# Designing a nanobody against flavin mononucleotide-binding protein

The target, flavin mononucleotide-binding protein: MITNLKDNECIHLLANNYVGQLSYIYIERPFIVPMTYFFDKKNSIVGYSEEGHKTKAMRNYRKVSLQVSEKADSNTCNSVLVHGIYEELAGSVAKKYLHDFTEGIKAIILKKEHRDLHCISDFSNKRTQKKIPIVFRITVDEMTGKKITNESL

The starting nanobody, numbered sequentially along its chain: QVQLQESGGGLVQAGDSLRLSCTTSGSVSRVAVMGWFRQAPGEEREFGASIDRGDITDYADSVKGRFTISRDNAKNTVYLQMNSLKAEDTAVYYCAALVNLPGGILDVKTYWGQGTQVTVSS

This is the structural model for those sequences.
């Protein structure tokens, strides 16, 4: 059975996770990659990445999507789809958002207790001090959610 | 590299209060987040509460308003004040520490205590 999540349920799901599937467009072709993120519980999704294909593509076409799902219990899965706008950050704003990103994610990692940082591939360069990566924001335009409940046998 | 010692568990009646303590030793300066988890018989371990370096706290819905996490940095100790205890709160309570590793900004590891039993009788 599939039902809709309320807005506050979508916000909760997004705020209590830190890995999602990022979708972007490059030359009329959709791409989907995993992304580590931090949601500010309002309308901003913070990301952190090295320069590469996805950042070049999103710089050129800023409309993006993020999908996040979680298992709510043994028979229930929740999913949120975000539509948003990509923006690269610089200067003191970027430093603030990177700090919020790193501190916010650590609390979520502990809360979920099962997270090694293997899913945070965008941060595989553990020497980020030598090369400053791109800090970016996805501003939420629209958020929709679904609840999928499987009946027990 | 980090060691955790819980204390303060025991047998209490429904409606009672109990305070758990978790003392951290070793590389305590690397601790980013402290938390309390619990595991009831036959169930998975579940999140209870957490506190970060900036004293930002978080709680599971099942304990919010009844449990309070706090910290005494001078003693390297985190507390869980549990008020209005219910039979459902019966579990082994584990202290956890998320510790920064030197490999990068999100290079972390979680250390666990041995657990302390809390039993709430009707």
């Amino acid at each position: 059975m599939i039902t809709n999540l309320k807005d506050n349920e979508c916000i909760h799901l997004l705020a209590n996770n830190y890995v999602g599937q990022l979708s972007y467009i490059y030359i009329e072709r959709p791409f989907i990659v995993p992304m580590t993120y931090f949601f500010d519980k309002k309308n901003s999704i913070v990301g952190y990445s090295e320069e590469g294909h996805k950042t070049k593509a999103m710089r050129n076409y800023r409309k993006v999507s993020l999908q996040v799902s979680e298992k709510a219990d043994s028979n229930t899965c929740n999913s949120v789809l975000v539509h948003g706008i990509y923006e690269e950050l610089a200067g003191s704003v970027a430093k603030k958002y990177l700090h919020d990103f790193t501190e916010g994610i650590k609390a979520i990692i502990l809360k979920k207790e099962h997270r090694d940082l293997h899913c945070i591939s965008d941060f595989s360069n553990k020497r980020t001090q030598k090369k400053i990566p791109i800090v970016f924001r996805i501003t939420v335009d629209e958020m929709t959610g679904k609840k999928i409940t499987n009946e027990s046998l | 590299q980090v060691q955790l010692q819980e204390s303060g568990g025991g047998l209490v009646q429904a409606g009672d209060s109990l305070r758990l303590s978790c003392t951290t030793s070793g590389s305590v300066s690397r601790v980013a987040v402290m938390g309390w988890f619990r595991q009831a018989p036959g169930e998975e371990r579940e999140f209870g509460a957490s506190i970060d370096r900036g004293d930002i706290t978080d709680y599971a819905d099942s304990v919010k308003g009844r449990f309070t996490i706090s910290r005494d940095n001078a003693k390297n100790t985190v507390y869980l004040q549990m008020n209005s205890l219910k039979a459902e709160d019966t579990a082994v309570y584990y202290c956890a520490a998320l510790v920064n590793l030197p490999g990068g900004i999100l290079d972390v590891k979680t250390y666990w205590g041995q657990g302390t039993q809390v039993t709430v009788s009707s």

Every structure and effect described here comes from a computer prediction, not a measurement.

## Leu98→Tyr and Leu106→Glu

This pair of CDR3 substitutions severely underperforms the starting design in silico. Originally, the binder's Leu98 rests against target Lys106 and Leu110, and its Leu106 against target Ile105 and Phe123. The mutant cannot be placed reliably, but extra bulk or a charge could plausibly disrupt such hydrophobic packing.

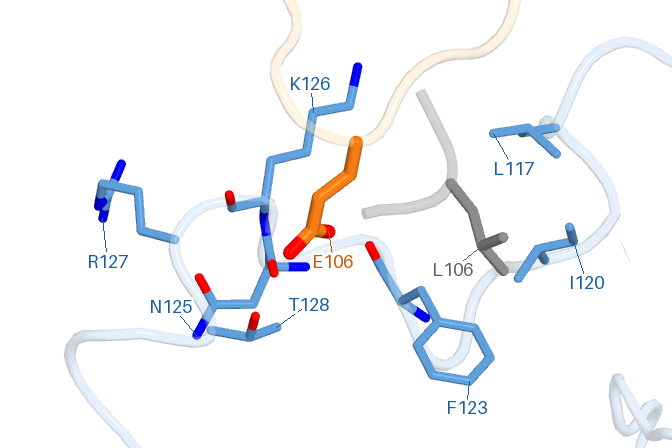
Leu106→Glu overlaid on the earlier pose near target Ile120 and Phe123, with the old side chain gray, the new one orange and target residues blue. Each close-up shows one of several predicted models, with close polar atoms joined by dashes; the discussion ignores those that don't recur across predictions.

## Gly104→Leu and Ile105→Leu

With these two CDR3 leucines, the mutant ranks about level with the parent. Leu104 reaches target Lys126 and Arg127, where glycine had no consistent partner, and Leu105 keeps isoleucine's contacts with target Tyr48 and Thr102. The added contact brings no evident gain, so the parent stays.

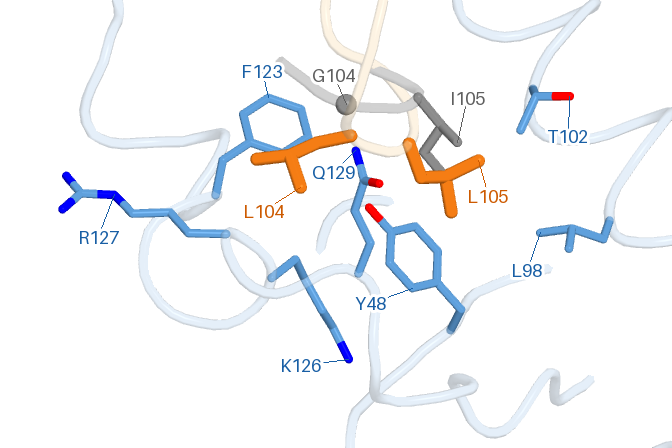
Gly104→Leu and Ile105→Leu, with target Tyr48, Thr102, Lys126 and Arg127.

## Leu98→Val and Gly103→Ile

These CDR3 substitutions are predicted to diminish binding sharply, and no dependable pose emerges. Valine may be too short to cover target Lys106 and Leu110 as leucine does. Alternatively, replacing Gly103, which only grazes target Lys126, with a β-branched residue may constrain the loop.

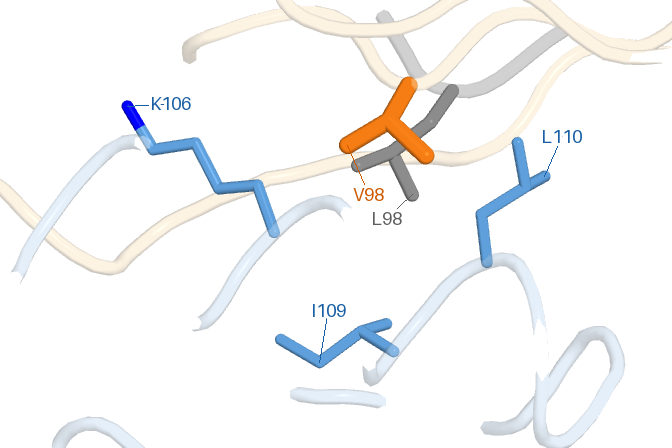
Leu98→Val beside target Lys106, Ile109 and Leu110.

## Asp52→Thr and Gly103→Lys

This mutant outperforms the parent in silico and takes its place. In CDR2, Asp52 had no consistent partner, whereas Thr52 nestles against target Glu103 and hydrogen-bonds to it. The backbone of binder Gly54 bonds to that glutamate too. Trading a like charge for a hydroxyl probably helps, though the substitutions are not tested separately. In CDR3, Lys103 only skims target Asn125, Arg127 and Thr128.

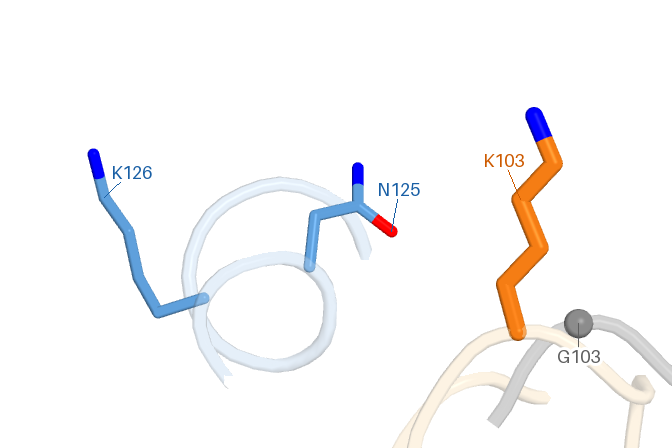
Gly103→Lys near target Asn125 and Lys126.

## Met34→Ser and Ile105→Leu

Predicted binding is essentially unchanged, and the parent is kept. CDR1 position 34 hardly meets target Leu110 as either methionine or serine. The binder's Leu105 does the same job as isoleucine, lying against target Tyr48 and Thr102 and keeping a backbone hydrogen bond to target Lys106, while also reaching target Leu98.

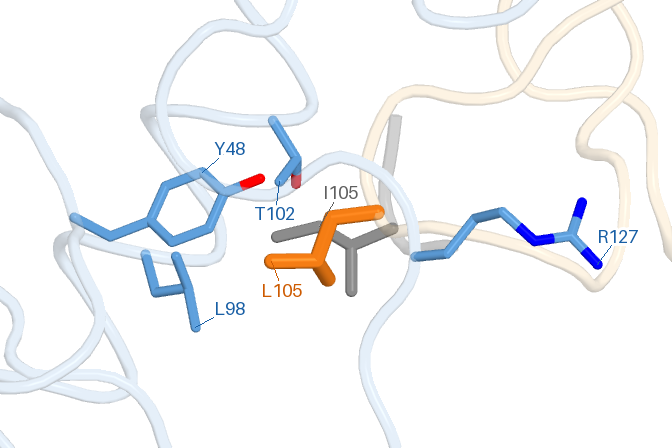
Ile105→Leu among target Tyr48, Leu98 and Thr102.

## Thr52→Leu, Ile105→Val and Asp107→Tyr

Together, these three are predicted to destabilize the complex greatly. Leu52 touches target Glu103 and Ala107 but has no hydroxyl, and both CDR2 hydrogen bonds to the glutamate disappear. The shorter Val105 keeps target Thr102 but loses Tyr48. In CDR3, Tyr107 finds no lasting partner, where aspartate brushed target Ser121. The losses at binder positions 52 and 105 could both contribute.

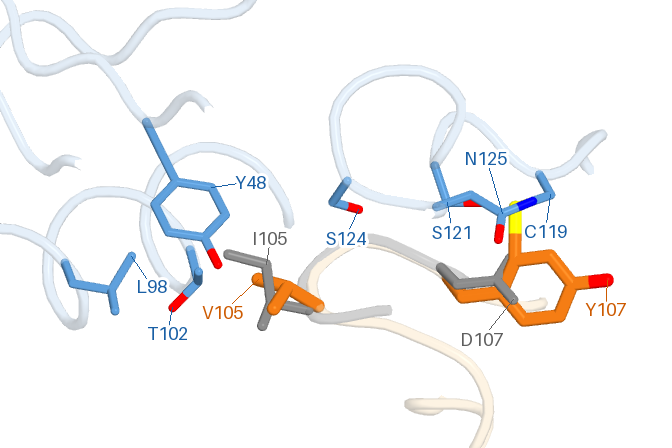
Ile105→Val and Asp107→Tyr, with target Tyr48, Thr102 and Ser121.

## Gly35→Ala and Asp58→Gln

The mutant ranks far lower than the parent. Ala35, in CDR1, makes firmer contact with target Leu110 than glycine did. In CDR2, however, Asp58's salt bridge with target Lys111 gives way to a neutral glutamine that only grazes target Lys41 and Lys111. Losing the charge pair is a likely cost, although crowding by alanine cannot be excluded.

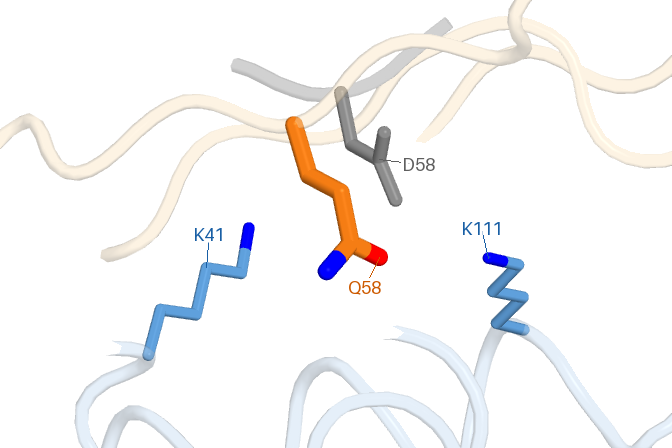
Asp58→Gln near target Lys41 and Lys111.

## Gly35→Tyr and Ile105→Leu

Here too, predicted binding falls steeply. Tyr35 presses on target Leu110 and hydrogen-bonds to the backbone of target Lys106 and Ala107. Meanwhile, binder Val33 loses target Leu110, and binder Thr52 loses target Glu103. Since Leu105 was tolerated twice and still meets target Tyr48 and Thr102, the tyrosine is the likelier cause, perhaps wedging its neighbors off the helix.

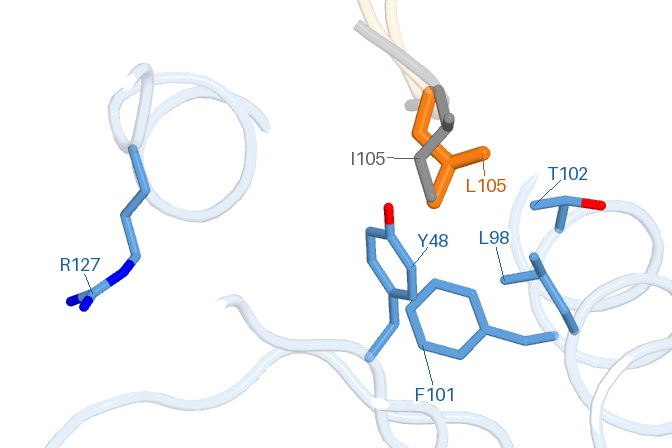
Ile105→Leu with target Tyr48, Leu98, Phe101 and Thr102.

## Met34→Asn and Thr52→Asn

This pair underperforms the parent in silico. Asn34 remains marginal to target Leu110, like methionine. Asn52 fails to hold target Glu103, and the backbone hydrogen bonds made by binder Gly54 and Ile105 also vanish. Polarity alone seems insufficient at position 52, where threonine's shape may matter as well.

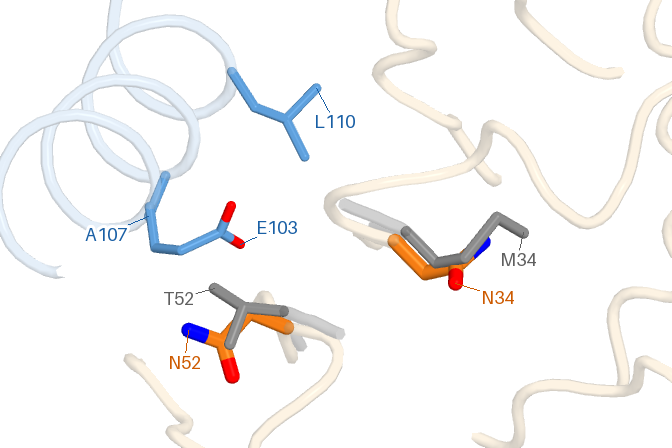
Thr52→Asn and Met34→Asn, with target Glu103, Ala107 and Leu110.

## Met34→Asn, Ile56→Thr and Thr110→Ile

The triple mutant is predicted to stabilize the complex and becomes the parent. In CDR3, Thr110 gives up a hydrogen bond to target Glu113, and the isoleucine instead settles against target Leu110, His114 and Leu117. The binder's framework Glu44 also gains a salt bridge with target Arg115. Asn34 and CDR2's Thr56 stay peripheral, so the new hydrophobic packing is a plausible explanation, though it is not isolated.

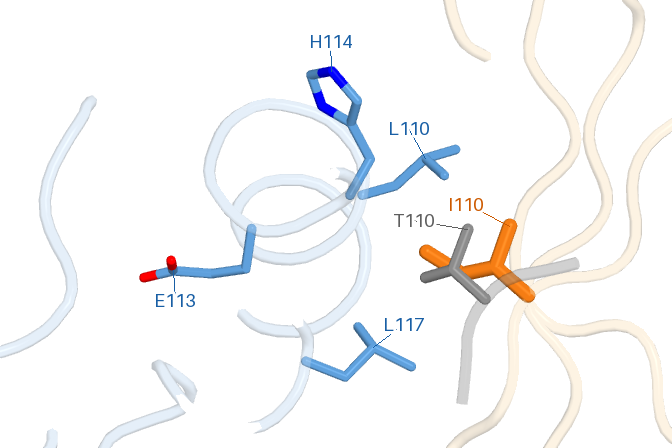
Thr110→Ile among target Leu110, Glu113, His114 and Leu117.

## Ile105→Leu and Leu106→Phe

This combination is predicted to boost binding, and both substitutions carry forward. The binder's Leu106 touched target Ile105, Lys106 and Asp122. Phenylalanine keeps all three and adds target Phe101, Thr102 and Ile109, suggesting that its ring fills a broad, largely hydrophobic patch. Leu105 retains target Tyr48 and Thr102 but drops its other contacts. As it appeared in two neutral mutants, Phe106 probably drives the gain.

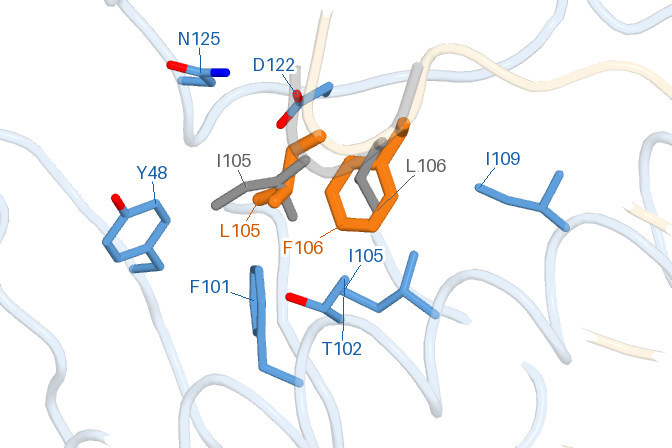
Leu106→Phe and Ile105→Leu, with target Tyr48, Phe101, Thr102, Ile105 and Ile109.

## Thr52→Asn and Leu105→Lys

The result ranks far below the parent. Asn52 again lets go of target Glu103, and Lys105 merely brushes target Tyr48 and Thr102, where leucine sat snugly. The nanobody shifts, and its framework loses contacts with target Arg115. Placing a charge in a spot suited to an aliphatic side chain may compound the CDR2 loss.

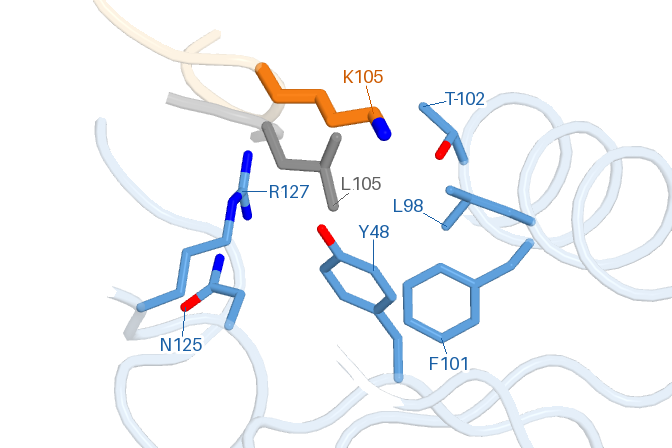
Leu105→Lys near target Tyr48, Leu98, Phe101 and Thr102.

## Thr56→Ser and Gly104→Asn

These small substitutions are predicted to destabilize the complex substantially. Ser56, like threonine, hardly touches target Glu103, and Asn104 skims target Asp122 and Asn125 where glycine skimmed Arg127. The pose moves, and binder Glu44 and Arg45 lose their bonds to target Arg115. The local contacts do not explain why, especially as leucine was tolerated at position 104 earlier.

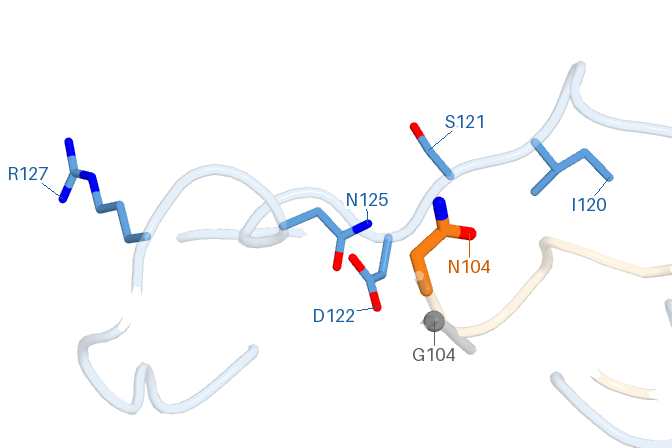
Gly104→Asn near target Asp122, Asn125 and Arg127.

## Thr52→Arg and Leu105→Phe

In silico, this mutant underperforms by a wide margin. Arg52 lies against target Glu103 and Gly104, but it forms no salt bridge and forfeits threonine's hydrogen bond. Phe105 keeps target Thr102 and loses Tyr48. Binder Arg45 gains a salt bridge with target Glu113, while binder Glu44 loses its own with target Arg115. Both new side chains may be too large to fit well.

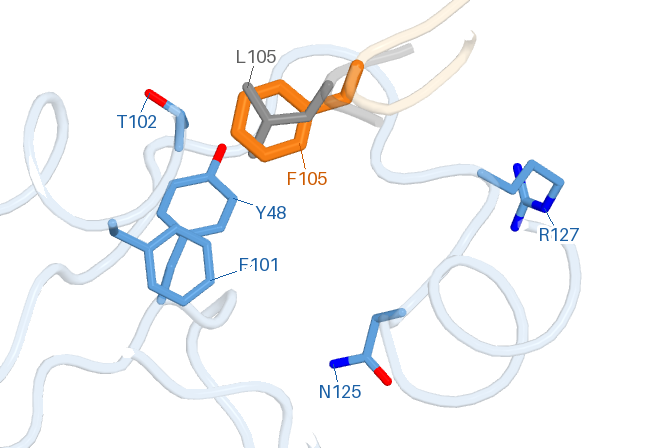
Leu105→Phe beside target Tyr48, Phe101 and Thr102.

## Val33→Arg and Asp58→Gly

Predicted binding is drastically diminished, and the complex has no trustworthy pose. In the parent, CDR1's Val33 fits against target Lys106, Ala107 and Leu110, where a long, positive arginine would probably be crowded and repelled. Gly58 also removes the carboxylate that pairs with target Lys111. Either could account for the drop.

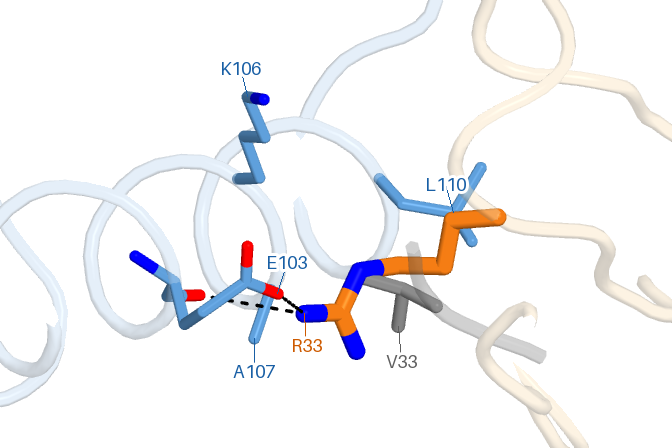
Val33→Arg with target Glu103, Lys106, Ala107 and Leu110.

## Leu98→Phe and Ile110→Phe

The double phenylalanine mutant ranks much lower. The binder's Phe98 touches the same target residues as leucine: Lys106, Ile109 and Leu110. Its Phe110 keeps target Leu110 and His114, trades Leu117 for Arg115, and adds a backbone hydrogen bond to target Asp116. The rings may be too bulky, since the pose shifts and the framework's bonds to target Arg115 break.

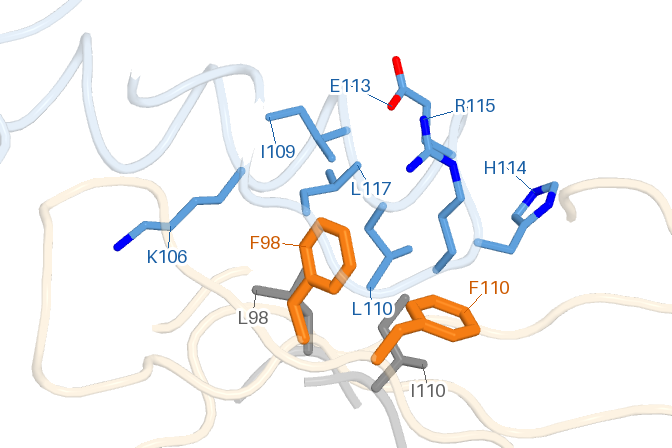
Leu98→Phe and Ile110→Phe, with target Lys106, Ile109, Leu110, His114 and Leu117.

## Ser50→Leu and Asn100→Phe

This pair is predicted to weaken binding severely, leaving the pose uncertain. In the parent, CDR2's Ser50 sits just at the edge of target Leu110, possibly with no room for leucine. In CDR3, phenylalanine cannot reproduce Asn100's side-chain hydrogen bonding, a likely problem for its bond to target Lys106.

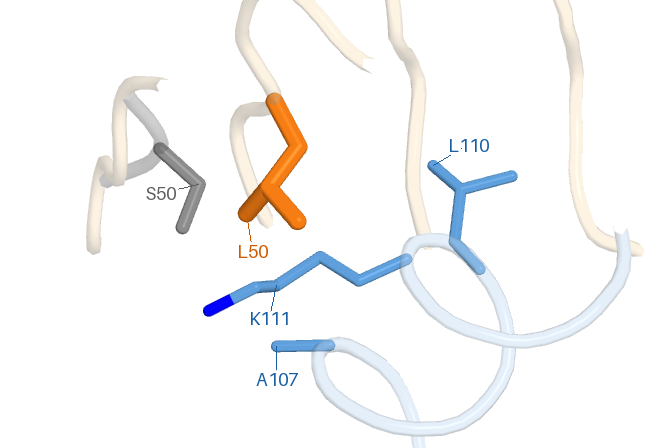
Ser50→Leu near target Ala107, Leu110 and Lys111.

## What the predictions favor

The best design carries Met34→Asn, Asp52→Thr, Ile56→Thr, Gly103→Lys, Ile105→Leu, Leu106→Phe and Thr110→Ile. It ranks far higher than the start, and its interface is modelled with confidence.

Its sequence: QVQLQESGGGLVQAGDSLRLSCTTSGSVSRVAVNGWFRQAPGEEREFGASITRGDTTDYADSVKGRFTISRDNAKNTVYLQMNSLKAEDTAVYYCAALVNLPKGLFDVKIYWGQGTQVTVSS

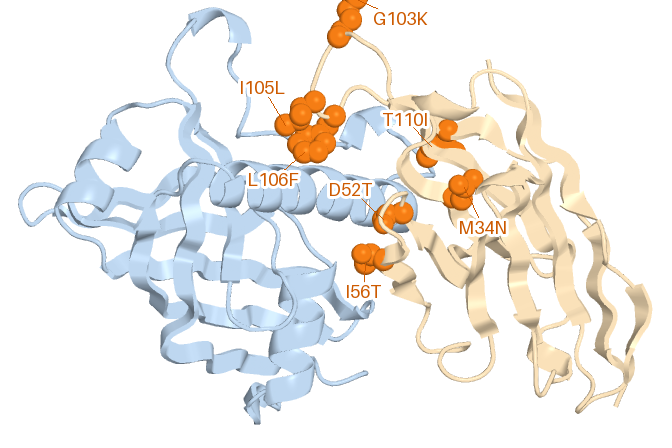
The final complex, with the target pale blue, the binder pale orange and side chains that differ from the start as orange spheres.

The predictions favor close hydrophobic packing along the target helix bearing Lys106, Ile109 and Leu110. The binder supplies medium-sized aliphatic side chains at Val33, Leu98 and Ile110, an aromatic ring at Phe106, and leucine or isoleucine at position 105 to reach target Tyr48. Its framework Phe37, Phe47 and Trp112 extend that surface.

Around this core, the favored polar pairs are binder Thr52 and the Gly54 backbone with target Glu103, binder Asp58 with target Lys111, binder Asn100 with target Lys106, and binder Glu44 and the Arg45 backbone with target Arg115.

Most substitutions are tested in combination, so the cautions are inferences. The predictions argue against enlarging binder Gly35 or Ser50, resizing Leu98, placing charges at positions 33, 105 or 106, and replacing Thr52 or Asp58. They also disfavor new contacts that come at the expense of this polar rim.